Target: DUF4326 domain-containing protein

Target sequence: MCEVVNKKHEPYDVYIGRGSKWGNPFVIGRDGTREEVIAKYRVWLWQEIKAERITWHDLTSLEGKRLGCFCKPLPCHGDVIKSAMCWAFSL

Starting minibinder sequence: SLERLERLARRVREAAKELRKEAAKDKEFGRIFDEYVRDVEALINNPKATSRNAMLVVAKAGRRISSQRHAKILEKLYKAVIRYFKYLEALRRQ

Predicted complex (target, then binder):
């Protein structure tokens, strides 16, 4: 499927942090706790999918890729992206 | 039932035939789509094939295109294919 890696410690194929189309627009502290920010990202990502700003092709193209973030091993928005990818393949 | 599985396989072939008309409008994509269809047919004929094989086949085709119109064509066929493999896997568990 794919995996989320900390880009500081492992090679990666796709950057998912700020500045990318996958970037989390919510900031821990300002927009809530880590868990709250991830929940907000989940809602936001679904809206992007429904609007086709993030497409089925975008999601399925992540197959076999290492997704680079700064967050792991802590939970992050990359976990939401993995879930969306699984949804896309289960259509 | 085996009858339903055969109906789902027929739906895959019918979808491929219909989508081929649109795919053929772009010569390069037409070739990519034909390869995708051949890979799908090989999976349906393979008694060990699974939904994971179907996922890998569509991902392979998807990596060769950048057009959202072409991606929609791949997606439409994939919907038929994944229904076939989900049902096949349900039968295997019986």

All structures and outcomes here were computed, and none was confirmed by experiment.

Round 1 tried I82A, in helix 4 of the binder, and the variant scored below the starting design, which remained the baseline. The isoleucine had only grazed target F89 and L91, yet with alanine the binder could not be placed on the target with confidence. This suggested that the position needed more side chain than a methyl group.

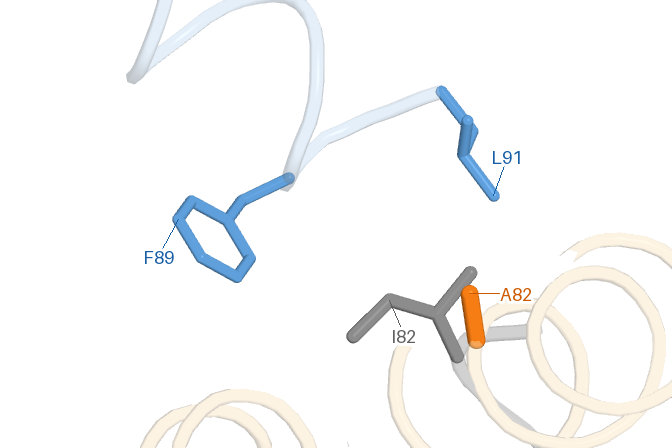
I82A near target F89 and L91, with the old side chain in gray, the new one in orange and the target residues in blue. Here and below, any dashes link polar atoms that lie close in one sampled model; a bond that most other predictions lack is treated as absent in the text.

L74F, also in helix 4, ranked lower than the baseline in round 2. The leucine had made marginal contact with target W56, and the phenylalanine variant gave no reliable model of the complex. A rigid aromatic ring may have been the wrong shape for the space beside the tryptophan.

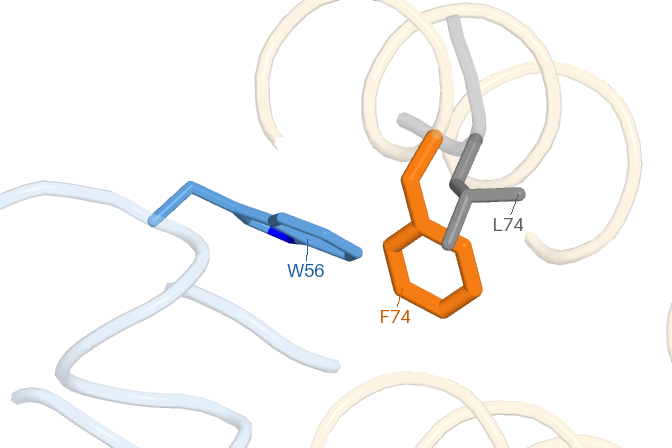
L74F beside target W56.

With I82T in round 3, computed binding stayed about level, and the mutation was not kept. Where isoleucine had brushed target F89 and L91, threonine rested against L91 and hydrogen-bonded to its backbone, while binder V58 gained contact with target F89. Threonine shares isoleucine's branch near the backbone, which may explain why it was tolerated when alanine was not.

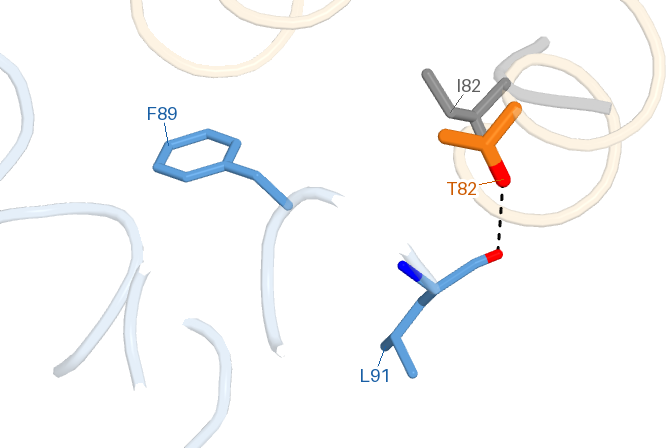
I82T with target F89 and L91.

Round 4 put E75F into helix 4, and computed binding went down. The glutamate had lain against target W56, whereas the variant had no dependable binding position. Removing a charge and adding a bulky ring were both possible causes, and this round could not separate them.

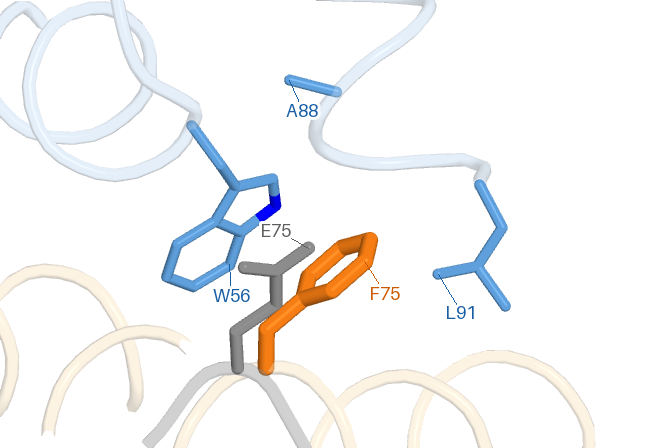
E75F among target W56, A88 and L91.

The helix 4 mutation K72H scored below the baseline in round 5. Lysine had formed a salt bridge with target E52. Histidine is shorter and mostly uncharged at neutral pH, so it was probably a poorer partner for the glutamate, although the predicted complex was too uncertain to show this.

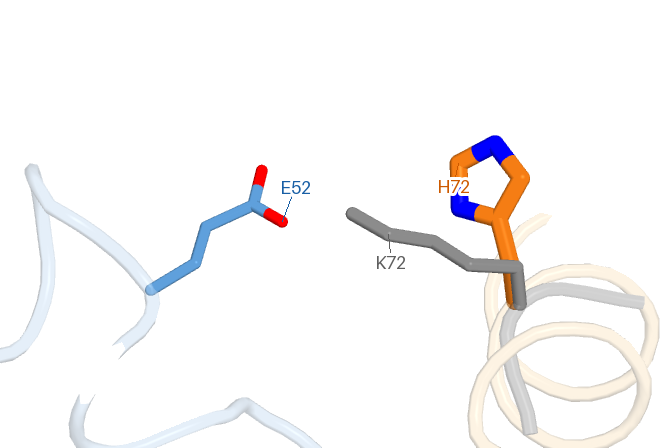
K72H and target E52.

In round 6, I65N changed the binder loop between helices 3 and 4, and the design ranked lower. The isoleucine had only just reached target H57, and with asparagine no convincing arrangement of the two chains emerged. So light a contact did not explain the loss; the hydrophobic side chain may instead have supported the loop.

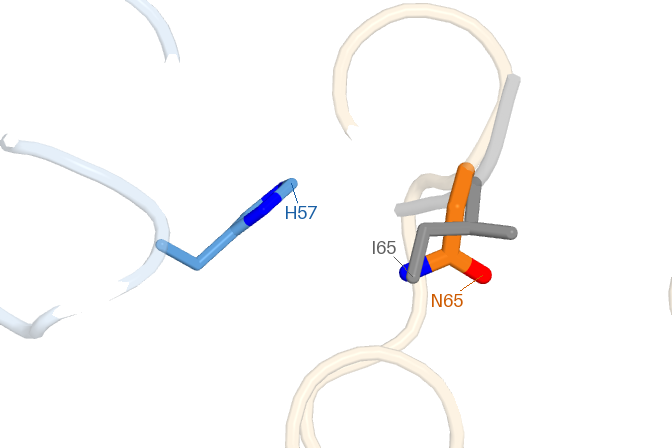
I65N next to target H57.

Computed binding went down in round 7 with Q68T, in helix 4. The glutamine had leaned on target T55, and the placement of the threonine variant was unreliable. Its shorter, branched side chain may have lacked glutamine's reach and flexibility. The starting design was still the baseline.

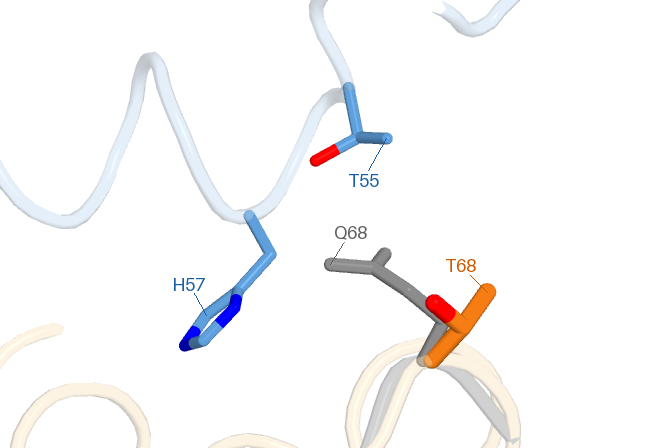
Q68T with target T55 and H57.

Round 8 tried M55R, in helix 3, which scored far above the baseline and was carried forward. Methionine had contacted target F89. Arginine kept that contact, reached target L91 and E63, and formed a salt bridge with E63. It likely suited this spot because its long stem could lie against the aromatic ring while its charged tip met the acid. Elsewhere, binder R63 gained hydrogen bonds to the backbone of target S61 and E63 and contact with target K65, while binder K72 lost its salt bridge to target E52.

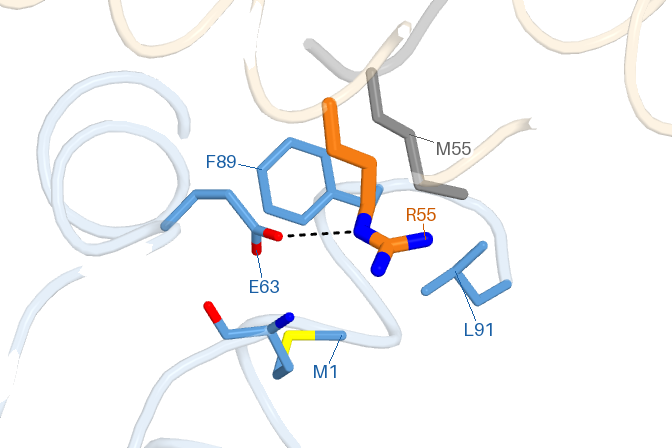
M55R among target M1, E63, F89 and L91.

R55F, in round 9, ranked far lower than the new baseline, so arginine stayed. Phenylalanine sat against target T60, E63 and F89 but could not form the salt bridge. Binder R63 lost its links to target S61 and K65, although binder K72 paired with target E52 again. Hydrophobic contact at position 55 was apparently no substitute for the charge pair.

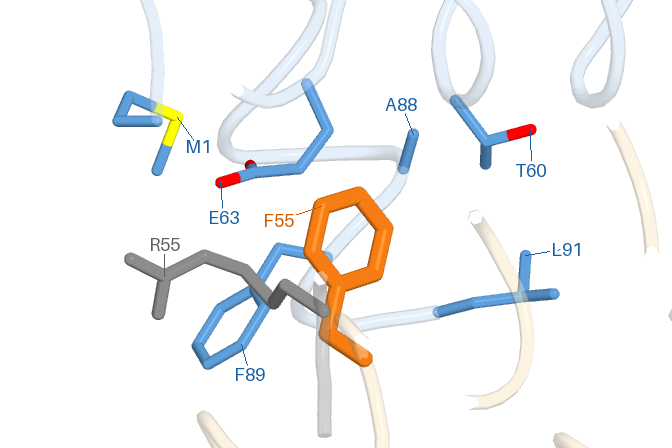
R55F with target M1, T60, E63, A88, F89 and L91.

Round 10 brought R63Q to helix 3, where it scored about the same as the baseline and was not retained. Glutamine kept the contact and backbone hydrogen bond with target S61 but gave up arginine's interactions with target E63 and K65. It also removed a positive charge from beside that lysine, so lost contacts and relieved repulsion may have cancelled out.

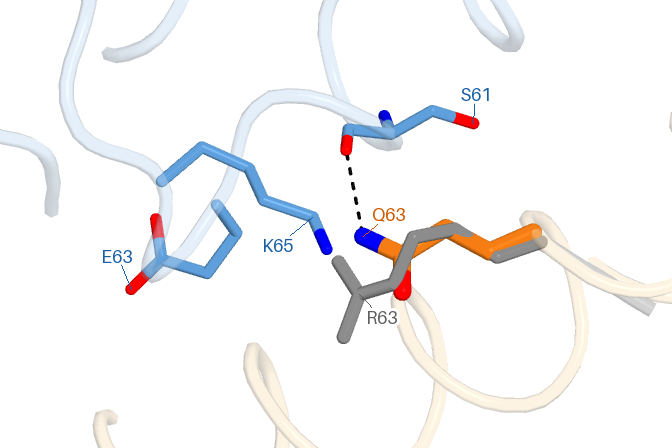
R63Q near target S61, E63 and K65.

With G62V in helix 3, computed binding went up sharply in round 11, and the design carrying M55R and G62V became the baseline. Glycine had offered only a backbone hydrogen bond to target H57. Valine preserved it and nestled against target W56, H57, T60 and S61, probably filling space that glycine had left empty. Replacing a flexible glycine may also have steadied the helix.

The neighbouring contacts shifted too. Binder V58 now met target W56 and F89, and binder I65 gained a backbone hydrogen bond to target H57. Binder R55 lost touch with target L91, and binder R63 lost its hydrogen bond to target S61 and its contact with target K65.

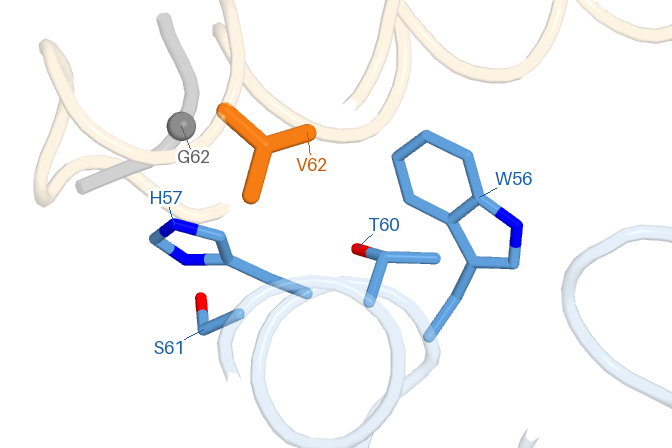
G62V among target W56, H57, T60 and S61.

Q68H ranked lower than this baseline in round 12. Glutamine's contact with target T55 gave way to a glancing approach by histidine to target E52, and renewed contact between binder R55 and target L91 did not make up the difference. Together with Q68T, this suggested that the slender, flexible glutamine was the better fit against the target threonine.

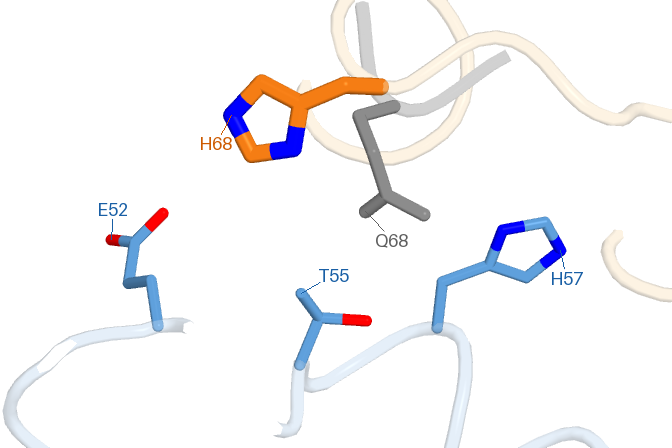
Q68H with target E52, T55 and H57.

Round 13 reversed a charge with R55E, and the variant scored below the baseline. Arginine had been touching target M1, E63 and F89, with a salt bridge to E63; glutamate retained only F89. Binder V62 also lost contact with target S61. However, binder R52 took up a salt bridge with target E63, and binder K86 settled against target S90. The replacement charge pair may explain why the drop was smaller than for R55F.

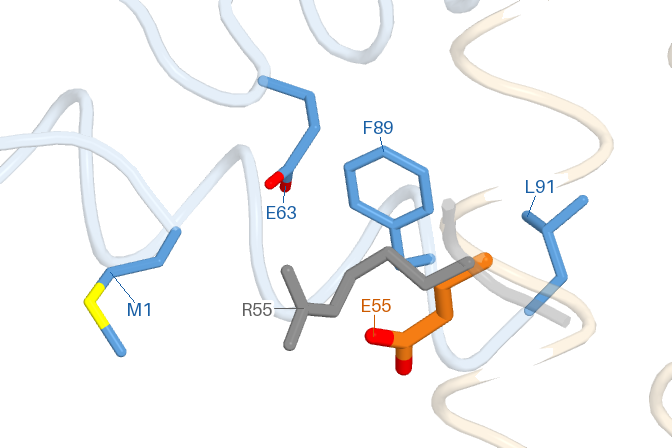
R55E near target M1, E63, F89 and L91.

The ranking was essentially unchanged by N53S, in helix 3, in round 14, and the baseline kept its asparagine. Neither side chain made a consistent contact with the target, which fitted a position with little part in the interface.

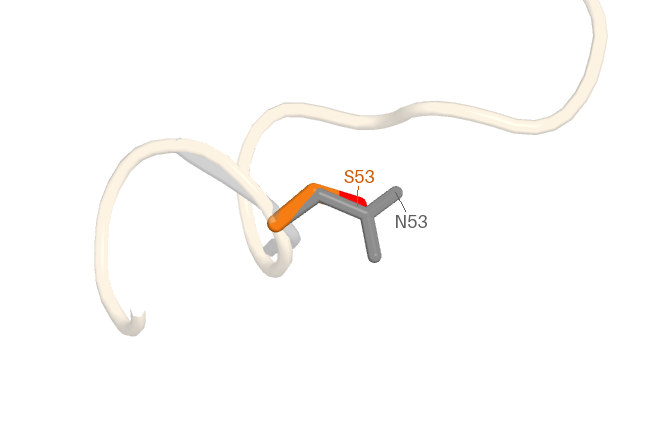
N53S, with no target residue close enough to be drawn.

In round 15, E75Q sent computed binding down. Glutamine lay against target W56 as glutamate had, but binder L74 lost the contact it made with that tryptophan in the baseline. The salt bridge from binder K72 to target E52, present again in the baseline, also disappeared, while binder R63 re-engaged target S61 and K65. Because glutamine is nearly the same shape as glutamate, the result pointed to a role for the negative charge, perhaps in positioning K72 about one helical turn away.

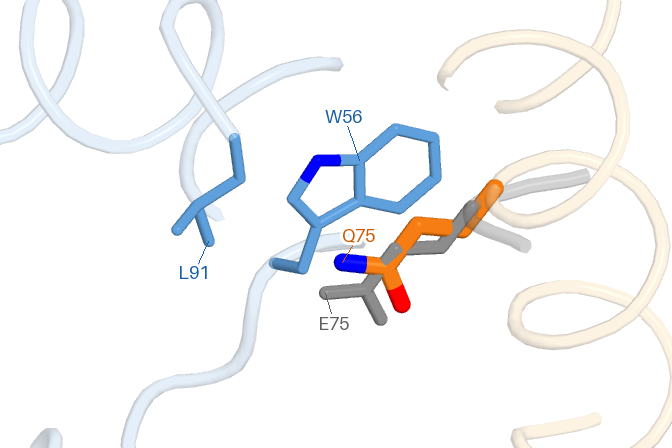
E75Q beside target W56 and L91.

L74M scored below the baseline in round 16. Both leucine and methionine rested on target W56, and binder R63 added interactions with target S61 and K65, so the contacts did not account for the decline. Taken with L74F, the result suggested a preference for leucine's compact, branched shape over hydrophobicity alone.

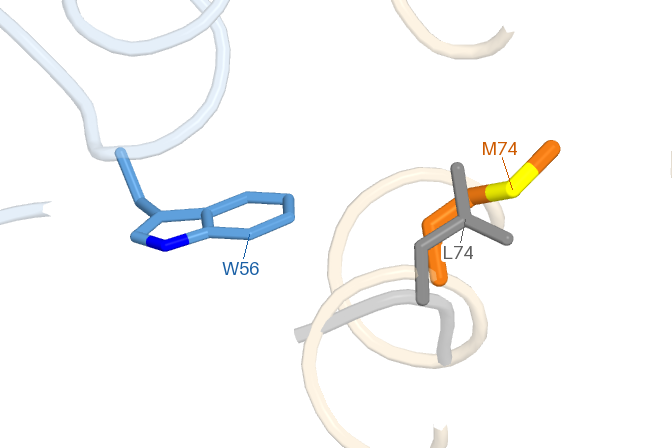
L74M and target W56.

Round 17 tested E75M, which ranked far lower than the baseline. Methionine maintained the contact with target W56, and binder R63 again picked up target S61 and K65, but the salt bridge between binder K72 and target E52 was lost. As with E75F, a more hydrophobic side chain did not help, even with a tryptophan next to it.

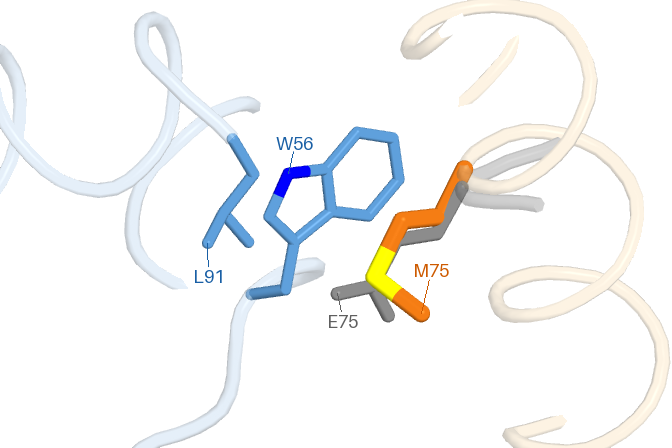
E75M with target W56 and L91.

Computed binding went down steeply with E75K in round 18. Lysine touched target L91 as well as W56, but binder L74 parted from W56 and binder K72 no longer paired with target E52. A positive charge so near K72 may have disturbed that lysine. Every replacement tried at position 75 had removed the negative charge, and every one had ranked lower.

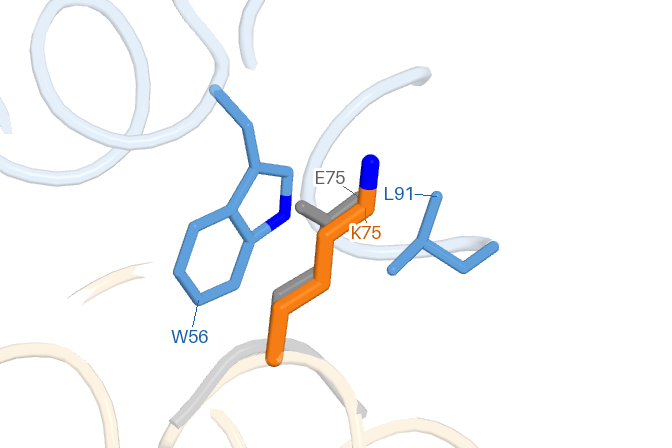
E75K near target W56 and L91.

V58A, in helix 3, scored far below the baseline in round 19. Valine had spanned target W56 and F89, whereas alanine made no lasting contact with the target, and binder R55 also lost its packing against target E63. Removing two methyl groups probably left a gap beside the aromatic rings.

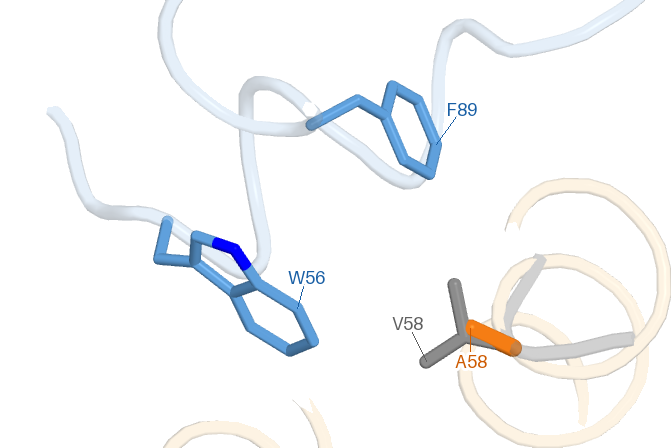
V58A with target W56 and F89.

The best design overall was the baseline set in round 11, which carried M55R and G62V and ranked far higher than the starting design.

Final minibinder sequence: SLERLERLARRVREAAKELRKEAAKDKEFGRIFDEYVRDVEALINNPKATSRNARLVVAKAVRRISSQRHAKILEKLYKAVIRYFKYLEALRRQ

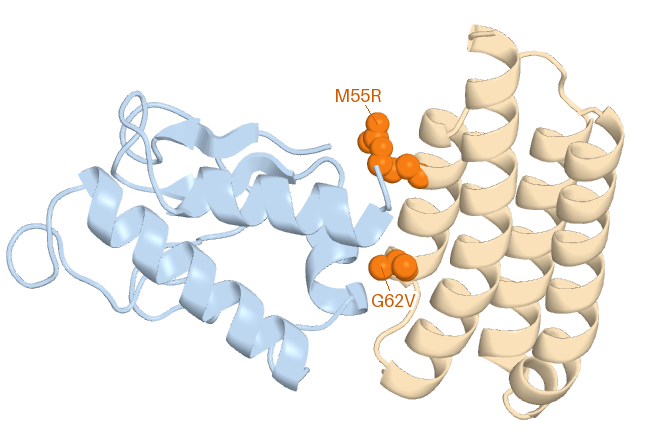
The whole final complex, with the target in pale blue, the binder in pale orange and the side chains changed by M55R and G62V as orange spheres.

The predictions favored a binder that used helices 3 and 4 to cover target W56, H57 and F89, with positive side chains meeting target E63 and E52. On binder helix 3, they preferred arginine at 55, which combined contact with target F89 and a salt bridge to target E63. They also favored valine at both 58 and 62, where a compact hydrophobic side chain fitted against target W56 and its neighbours. Binder L56 and A59 lay against target E63 but were never varied.

In the binder's loop and helix 4, the preferred residues were I65 against target H57, Q68 against target T55, K72 paired with target E52, and L74 and a negatively charged E75 beside target W56. Position 82 accepted either isoleucine or threonine. Binder A71 on target H57, binder Y78 on target W56 and F89, and binder K86 at the backbone of target S90 completed the interface, though their importance was untested. Binder positions 53 and 63 each tolerated the one polar replacement tried.

The changes to avoid in the binder, according to the predictions, were shrinking 58 or 82 to alanine, leaving glycine at 62, giving up the charge at 55, 72 or 75, putting asparagine at 65, and exchanging Q68 for threonine or histidine. Phenylalanine at 55, 74 or 75 and methionine at those same positions also ranked lower. Even around this target's aromatic residues, computed binding appeared to depend more on close fit and suitable charge than on added hydrophobic bulk.